# An antibody Fv against a helix-hairpin-helix domain

Our starting design was an antibody Fv set against a helix-hairpin-helix DNA-binding motif class 1 domain-containing protein from unclassified Acidobacteriota.

Target: MRVTAIVLLIINLNTASVQQLQSLPGIGPALARRIVDFREKNHGFKRVEELLAVPGISEKRWRAIRDKVEVTPVGGNQAGVSGPHSPPRLLCELCEEGNITE

Starting heavy and light chains: VH: EVQLQESGPGLVQPSQSLSITCTVSGFSISDYFIHWVRQSPGKGLEWLGVIYMFGVTKYNAAFISRLSISKDNSKSQVFFKMNSLQTNDTAIYFCVRVDIGDPHLDYWGQGTLVTVSA VL: DVLMTQTPLSLPVSLGDQASISCRSSQTLVDSDGEADLEWYLQKPGQSPKLLIYKSSNRASGVPDRFSGSGSGTDFTLKISRVEAADLGVYYCFQGLARPPTFGGGTKLEIK

Co-folded model of the target and the binder:
Amino acid sequence: MRVTAIVLLIINLNTASVQQLQSLPGIGPALARRIVDFREKNHGFKRVEELLAVPGISEKRWRAIRDKVEVTPVGGNQAGVSGPHSPPRLLCELCEEGNITE
Amino acid sequence: EVQLQESGPGLVQPSQSLSITCTVSGFSISDYFIHWVRQSPGKGLEWLGVIYMFGVTKYNAAFISRLSISKDNSKSQVFFKMNSLQTNDTAIYFCVRVDIGDPHLDYWGQGTLVTVSA
Amino acid sequence: DVLMTQTPLSLPVSLGDQASISCRSSQTLVDSDGEADLEWYLQKPGQSPKLLIYKSSNRASGVPDRFSGSGSGTDFTLKISRVEAADLGVYYCFQGLARPPTFGGGTKLEIK
């Protein structure tokens, strides 16, 4: 388990609150709400790149946050619950793009 | 070697539509962002829009009502269309490659001059 | 839109001179990482723009060290310590942090 009581190193785009999203570089209240609005309208994020579709997210801002976020499957067992038992998915989320294109 | 080449009509009459094709070689457009920028005497360099590798587009708000960008990955082509041209749309139009990991305007096409004249 | 104002519009120099070009943005370009996200491009006659400087002060690959960038928040400077013929053209500052991306009006570096 890569999650400890003192550190959530990576923010899950599909479960993070507006407040948690604001911890990301360059993400204020307005952008955080747009991220949440996007995930509700589109039934979650499937890839980190989908942040680029969110109004106001520039490529430079996306570049700054891409390694600080993760995506779990929409409706995963623990994806919708904010709690100390979140699944440890850090490294697998970072390598999914290469696998998916194959 | 990375190359981008714009192909456009040259001369367009007012109120007509502009279509430009950007043909690329040396890389796959499925792996990069493709931006459109124009250069005119009146406004200098202006960013127009972008198409991402997964097909989503974003446009400059000043152009969003009349601009569309699309692509065909298998043909290595990006398509730019702008409706309702006016004389102040006379410009050199560029397609530009941007790396997702290092998002700078790093490779530009040579540009195609579009003149809007009655 | 973020307004990018460059001065001077034209900068005549002799070869070997130092040149200094200013760019001012209408809002801060400092990103959340504390670095200013300002870029400089050179467009030589008949060519497309090419990246010189990114993140205010970092030289792009292959750019000679006589080019240096500096700046704070909204005020940025590009310096060329010894102008060569290959440096002539129009210099543009650019921001891509805020939407839409915007360019300065350009500064033409030319022989007096």

Every structure and outcome here was computed, with nothing measured in a laboratory. Numbering is sequential along each chain, and antibody residues are labelled heavy or light.

Heavy CDR-H1 and CDR-H2 lay against target Glu49, Leu52, Ala53 and Glu59. CDR-H3 covered the target helix carrying Lys60, Trp62 and Arg63, while light Asp37 and Glu39 formed salt bridges with target Lys60. Each variant was compared with its parent, the best design up to that point.

## CDR-L1 and the heavy loops

For the complex, light S32F was a predicted affinity-neutral change. Serine had touched target Pro25 and hydrogen-bonded to the Gly26 backbone. Phenylalanine gave up that bond but reached target Arg61 and Ala64, while backbone bonds elsewhere disappeared. Gains and losses may have cancelled, and serine stayed.

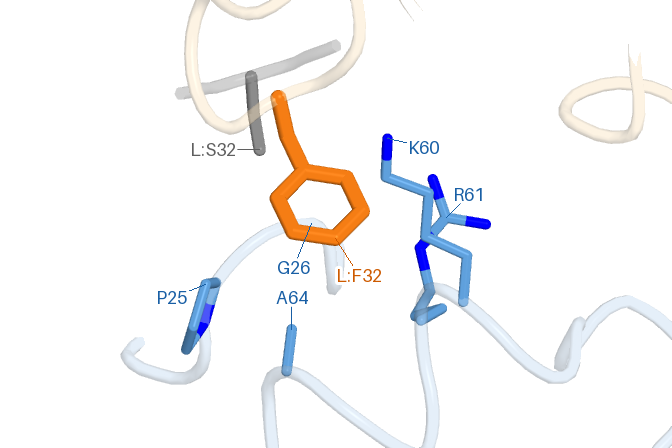
Light S32F near target Pro25, Gly26, Lys60, Arg61 and Ala64, with the old side chain overlaid in gray, the new in orange and target residues in blue. In every panel, a dashed line is a polar contact in that particular model; the text follows the consensus of the predictions, so the two can differ.

In the heavy M53R variant, the predicted interaction was strengthened. Methionine in CDR-H2 had made no lasting contact, whereas arginine lay against target Glu49 and formed a salt bridge. Pairing a positive charge with that carboxylate probably supplied the gain, and this became the parent.

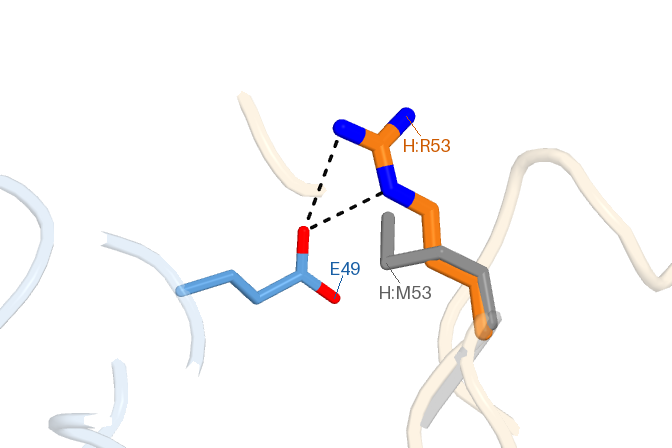
Heavy M53R beside target Glu49, with the old binder overlaid on the new pose.

For heavy G101L, the computed call was no difference. This CDR-H3 position bonded to target Arg63 through its backbone, which leucine could do as well as glycine. Small packing gains elsewhere did not register, so glycine remained.

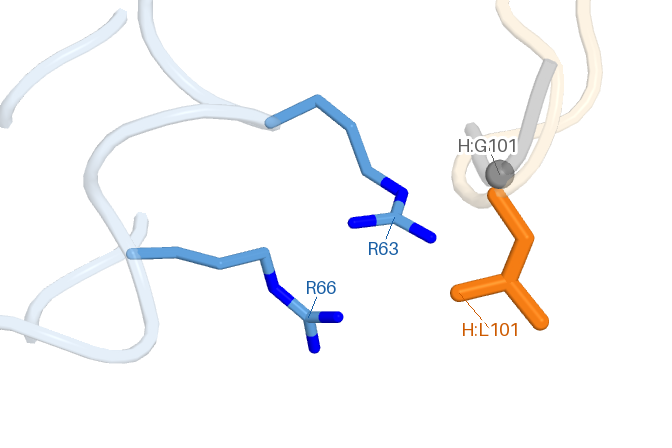
Heavy G101L with target Arg63 and Arg66.

Heavy R53I was predicted to reduce affinity sharply. The model could no longer place the antibody reliably, and arginine was kept. Isoleucine cannot form the salt bridge to target Glu49, but neither could methionine, so its branching near the backbone may have been an additional problem.

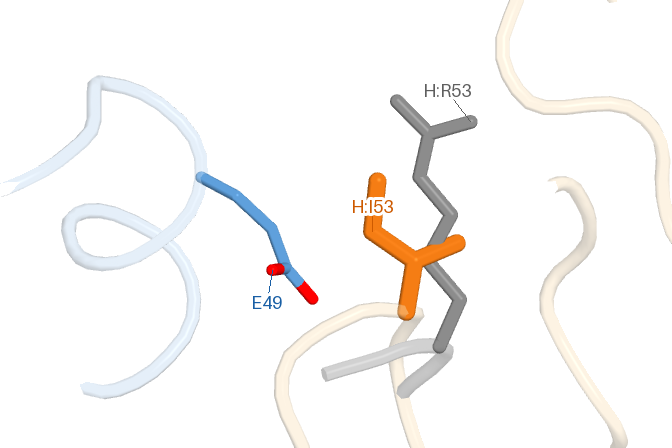
Heavy R53I with target Glu49.

With light S32G+D37A, the modelled interaction was greatly weakened. Serine had rested on target Pro25 and aspartate had paired with Lys60; without them, no dependable pose emerged. Lost charge pairing or a more flexible CDR-L1 could be responsible, but the substitutions cannot be separated, and neither was kept.

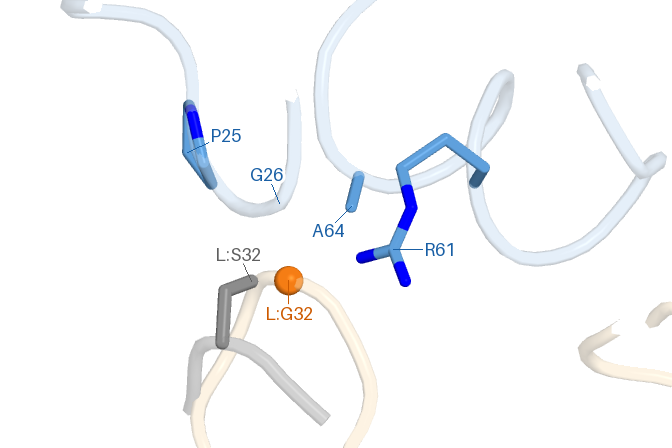
Light S32G with target Pro25, Gly26, Arg61 and Ala64, the variant overlaid on the earlier pose.

## The surface around target Leu52

For heavy F33L+V50I, the predicted call was far worse. Heavy Phe33 had packed against target Leu52, Glu59 and Trp62, while heavy Val50 only grazed Glu59. The variant had no trustworthy pose and was dropped. Removing the broad aromatic face is a plausible cause, though the bulkier isoleucine may share the blame.

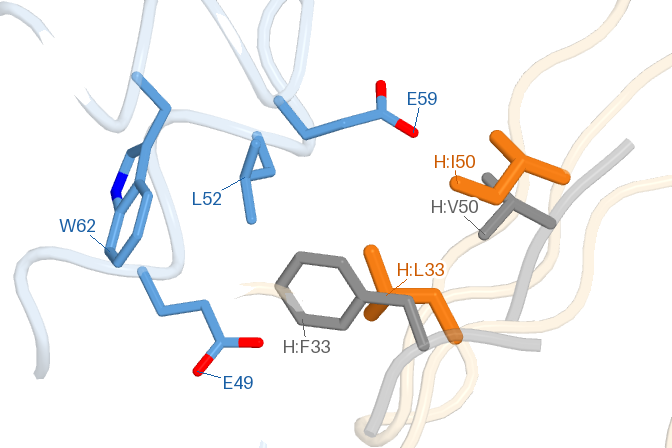
Heavy F33L+V50I with target Glu49, Leu52, Glu59 and Trp62.

Heavy V56L was a predicted affinity-enhancing change. Valine had touched only target Ala53; the longer leucine also reached Leu52, presumably covering more hydrophobic surface. The pose shifted too: heavy Tyr52 gained a hydrogen bond to target Glu59 and light Arg99 one to the target Leu52 backbone, while heavy Lys58 lost some contacts. This became the parent.

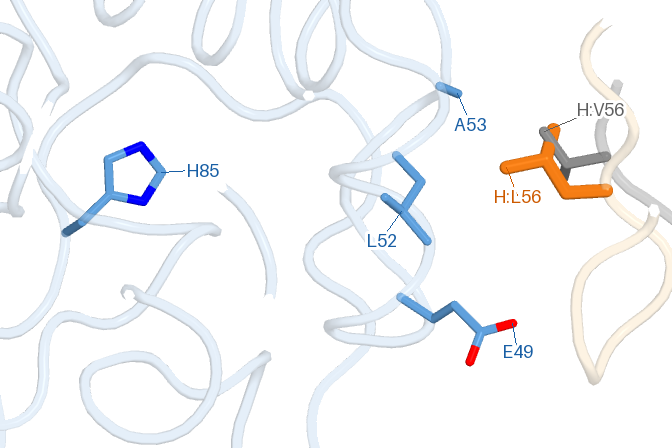
Heavy V56L with target Glu49, Leu52, Ala53 and His85.

## The flanks of the interface

In the light S32T variant, the computed interaction was preserved. Threonine sat against target Pro25 just as serine had, its extra methyl group finding no new partner. The parent stood.

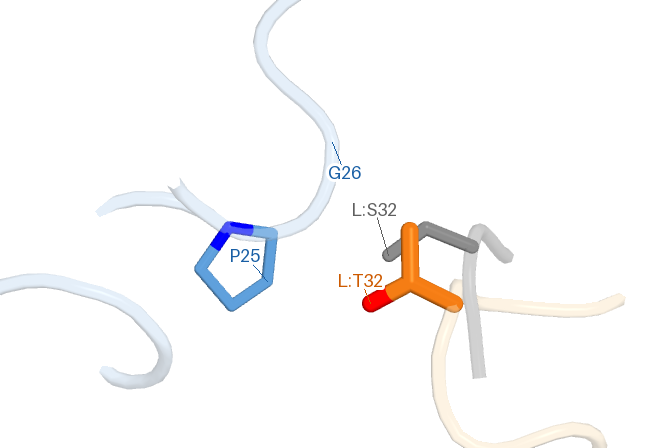
Light S32T with target Pro25 and Gly26.

For heavy L56M, the prediction was no difference. Methionine kept the contacts with target Leu52 and Ala53 and added Glu50, although the heavy Tyr52 hydrogen bond and light Asp37 salt bridge were lost. Either hydrophobic side chain seemed long enough, and leucine stayed.

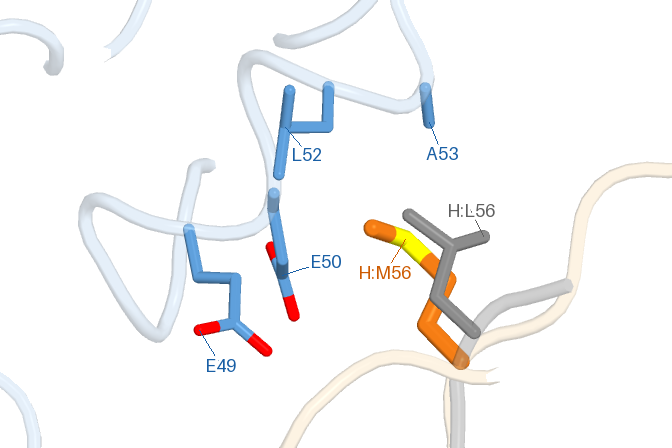
Heavy L56M with target Glu49, Glu50, Leu52 and Ala53.

Light E39Q was affinity-neutral in the modelled complex. Glutamine lost the salt bridge to target Lys60 and made no steady contact of its own. Light Asp31 now touched that lysine, however, so neighbouring acidic residues may have compensated. Glutamate was retained.

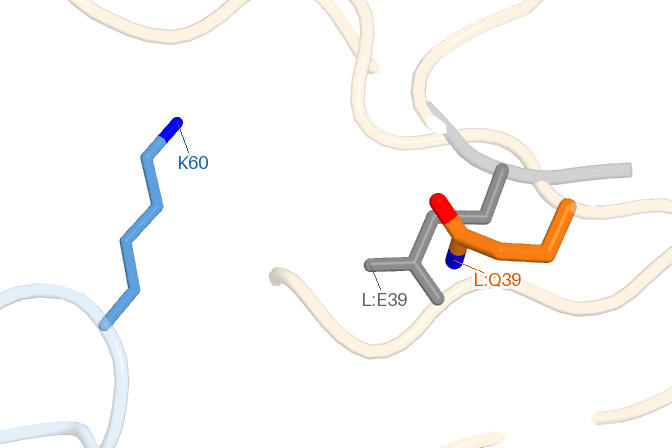
Light E39Q with target Lys60.

## CDR-H3 and its neighbours

With heavy V50I+G101I, the predicted interaction was weakened. Heavy position 50 still only brushed target Glu59, and heavy position 101 lost its backbone bond to Arg63. The pose moved, costing heavy Phe33 its packing on target Leu52 and Glu59, and heavy His35 its hydrogen bond to Glu59. Those losses may explain the decline, but neither isoleucine was tested alone. Both were dropped.

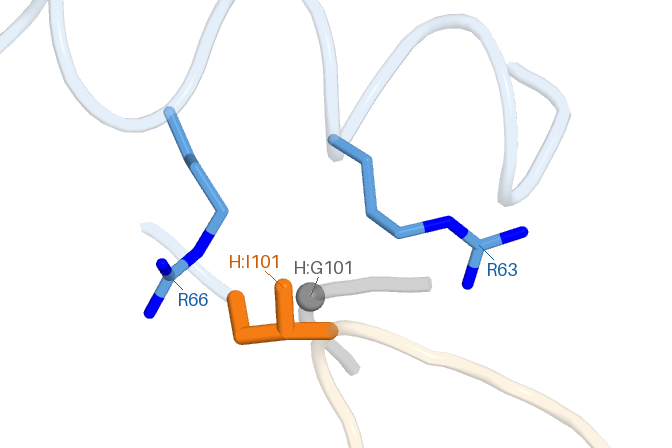
Heavy G101I with target Arg63 and Arg66.

For heavy R53L, the computed call was far worse. Leucine kept a backbone hydrogen bond to target Glu49 but lost the packing and salt bridge, and the pose shifted. Arginine stayed, having now outperformed three hydrophobic residues here, which points to the value of its charge and reach.

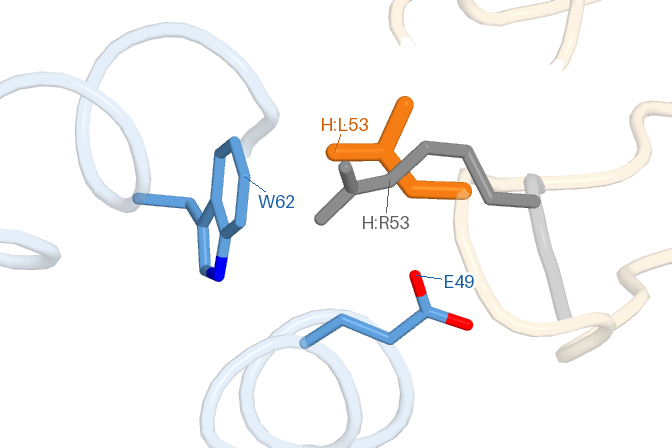
Heavy R53L with target Glu49 and Trp62.

Heavy F54Y+P103I enhanced the predicted affinity. Tyrosine touched target Arg47 and Glu49, as phenylalanine had. Isoleucine kept proline's contacts with target Glu59, Lys60 and Arg63 and added Trp62, while heavy Ile100 traded packing on Arg66 for a backbone bond. Hydrophobic contact with the tryptophan is an attractive explanation, but the gain belongs to the pair, and both entered the parent.

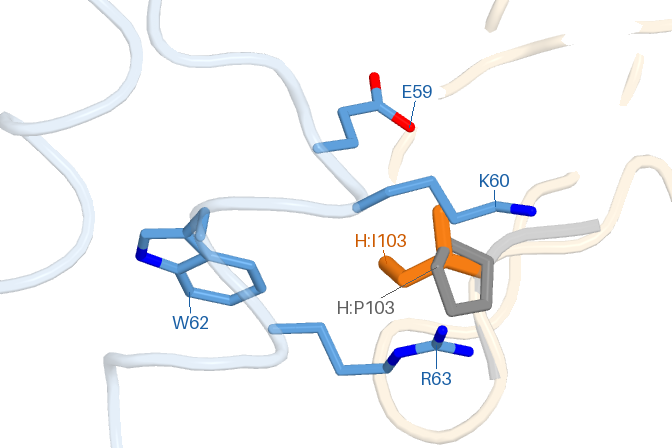
Heavy P103I with target Glu59, Lys60, Trp62 and Arg63.

In the heavy D102Q + light G96N variant, the modelled interaction was strengthened. Heavy Gln102 kept aspartate's backbone bond to target Arg63. In CDR-L3, where glycine had scarcely reached the target, asparagine hydrogen-bonded to Glu59 and lay against Lys60. Light Asp31 also gained a salt bridge to target Arg63, though heavy Ile100 left Trp62. The new polar contacts may have helped, but individual contributions are unknown. Both substitutions were carried forward.

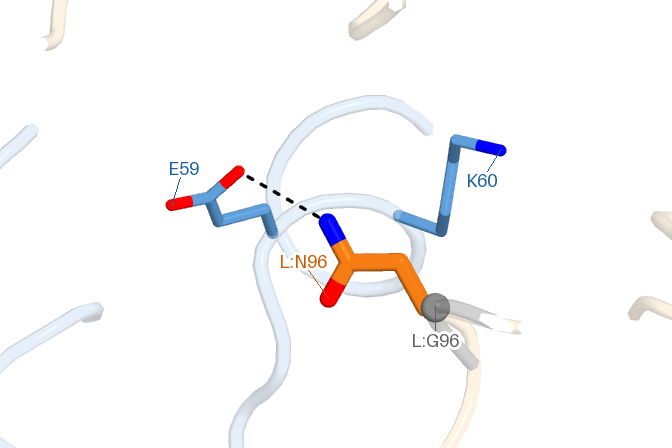
Light G96N with target Glu59 and Lys60.

## The edge near target Arg47

For heavy Y54T, the predicted call was worse. Tyrosine had lain against target Arg47 and Glu49. Threonine still touched the arginine but met the glutamate only through a backbone hydrogen bond. A broad ring probably covers these long side chains better, and tyrosine stayed.

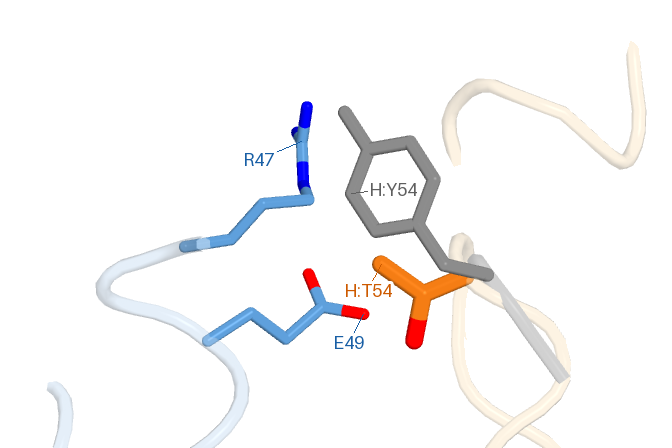
Heavy Y54T with target Arg47 and Glu49.

## What this target wants

The best design carried heavy M53R+F54Y+V56L+D102Q+P103I and light G96N. It was predicted to bind far better than the start, with a confidently modelled interface.

Final heavy and light chains: VH: EVQLQESGPGLVQPSQSLSITCTVSGFSISDYFIHWVRQSPGKGLEWLGVIYRYGLTKYNAAFISRLSISKDNSKSQVFFKMNSLQTNDTAIYFCVRVDIGQIHLDYWGQGTLVTVSA VL: DVLMTQTPLSLPVSLGDQASISCRSSQTLVDSDGEADLEWYLQKPGQSPKLLIYKSSNRASGVPDRFSGSGSGTDFTLKISRVEAADLGVYYCFQNLARPPTFGGGTKLEIK

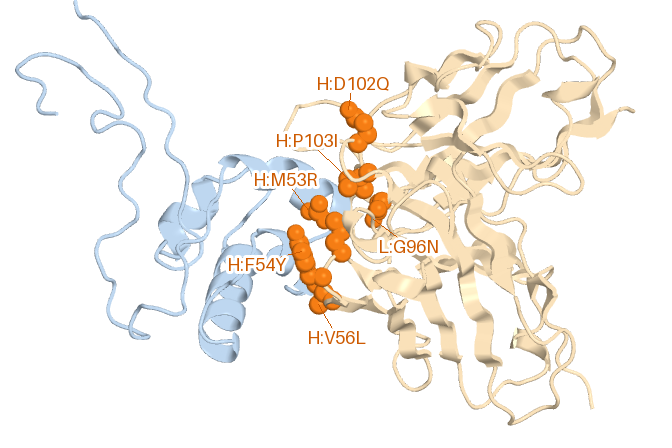
The final complex, with the target pale blue, the binder pale orange and side chains that differ from the start as orange spheres.

The clearest predicted preferences lie in CDR-H2: arginine at heavy 53 to pair with target Glu49, an aromatic ring at heavy 54 against Arg47 and Glu49, and leucine or methionine at heavy 56 over Leu52 and Ala53.

At the centre, the predictions favor keeping heavy Phe33 and Ile103 against target Trp62, with heavy His35, heavy Tyr52 and light Asn96 hydrogen-bonding to target Glu59, though none of these was tested alone. Acidic light-chain residues face target Lys60, Arg61 and Arg63, yet the charge of light Glu39 appeared dispensable. Light 32 tolerated threonine or phenylalanine, and heavy 101 tolerated leucine, without predicted gain.

The predictions argue against hydrophobic replacements for heavy Arg53, shrinking heavy 54 to threonine, and stripping light Ser32 and Asp37 together. They also disfavor heavy V50I combined with either heavy F33L or G101I.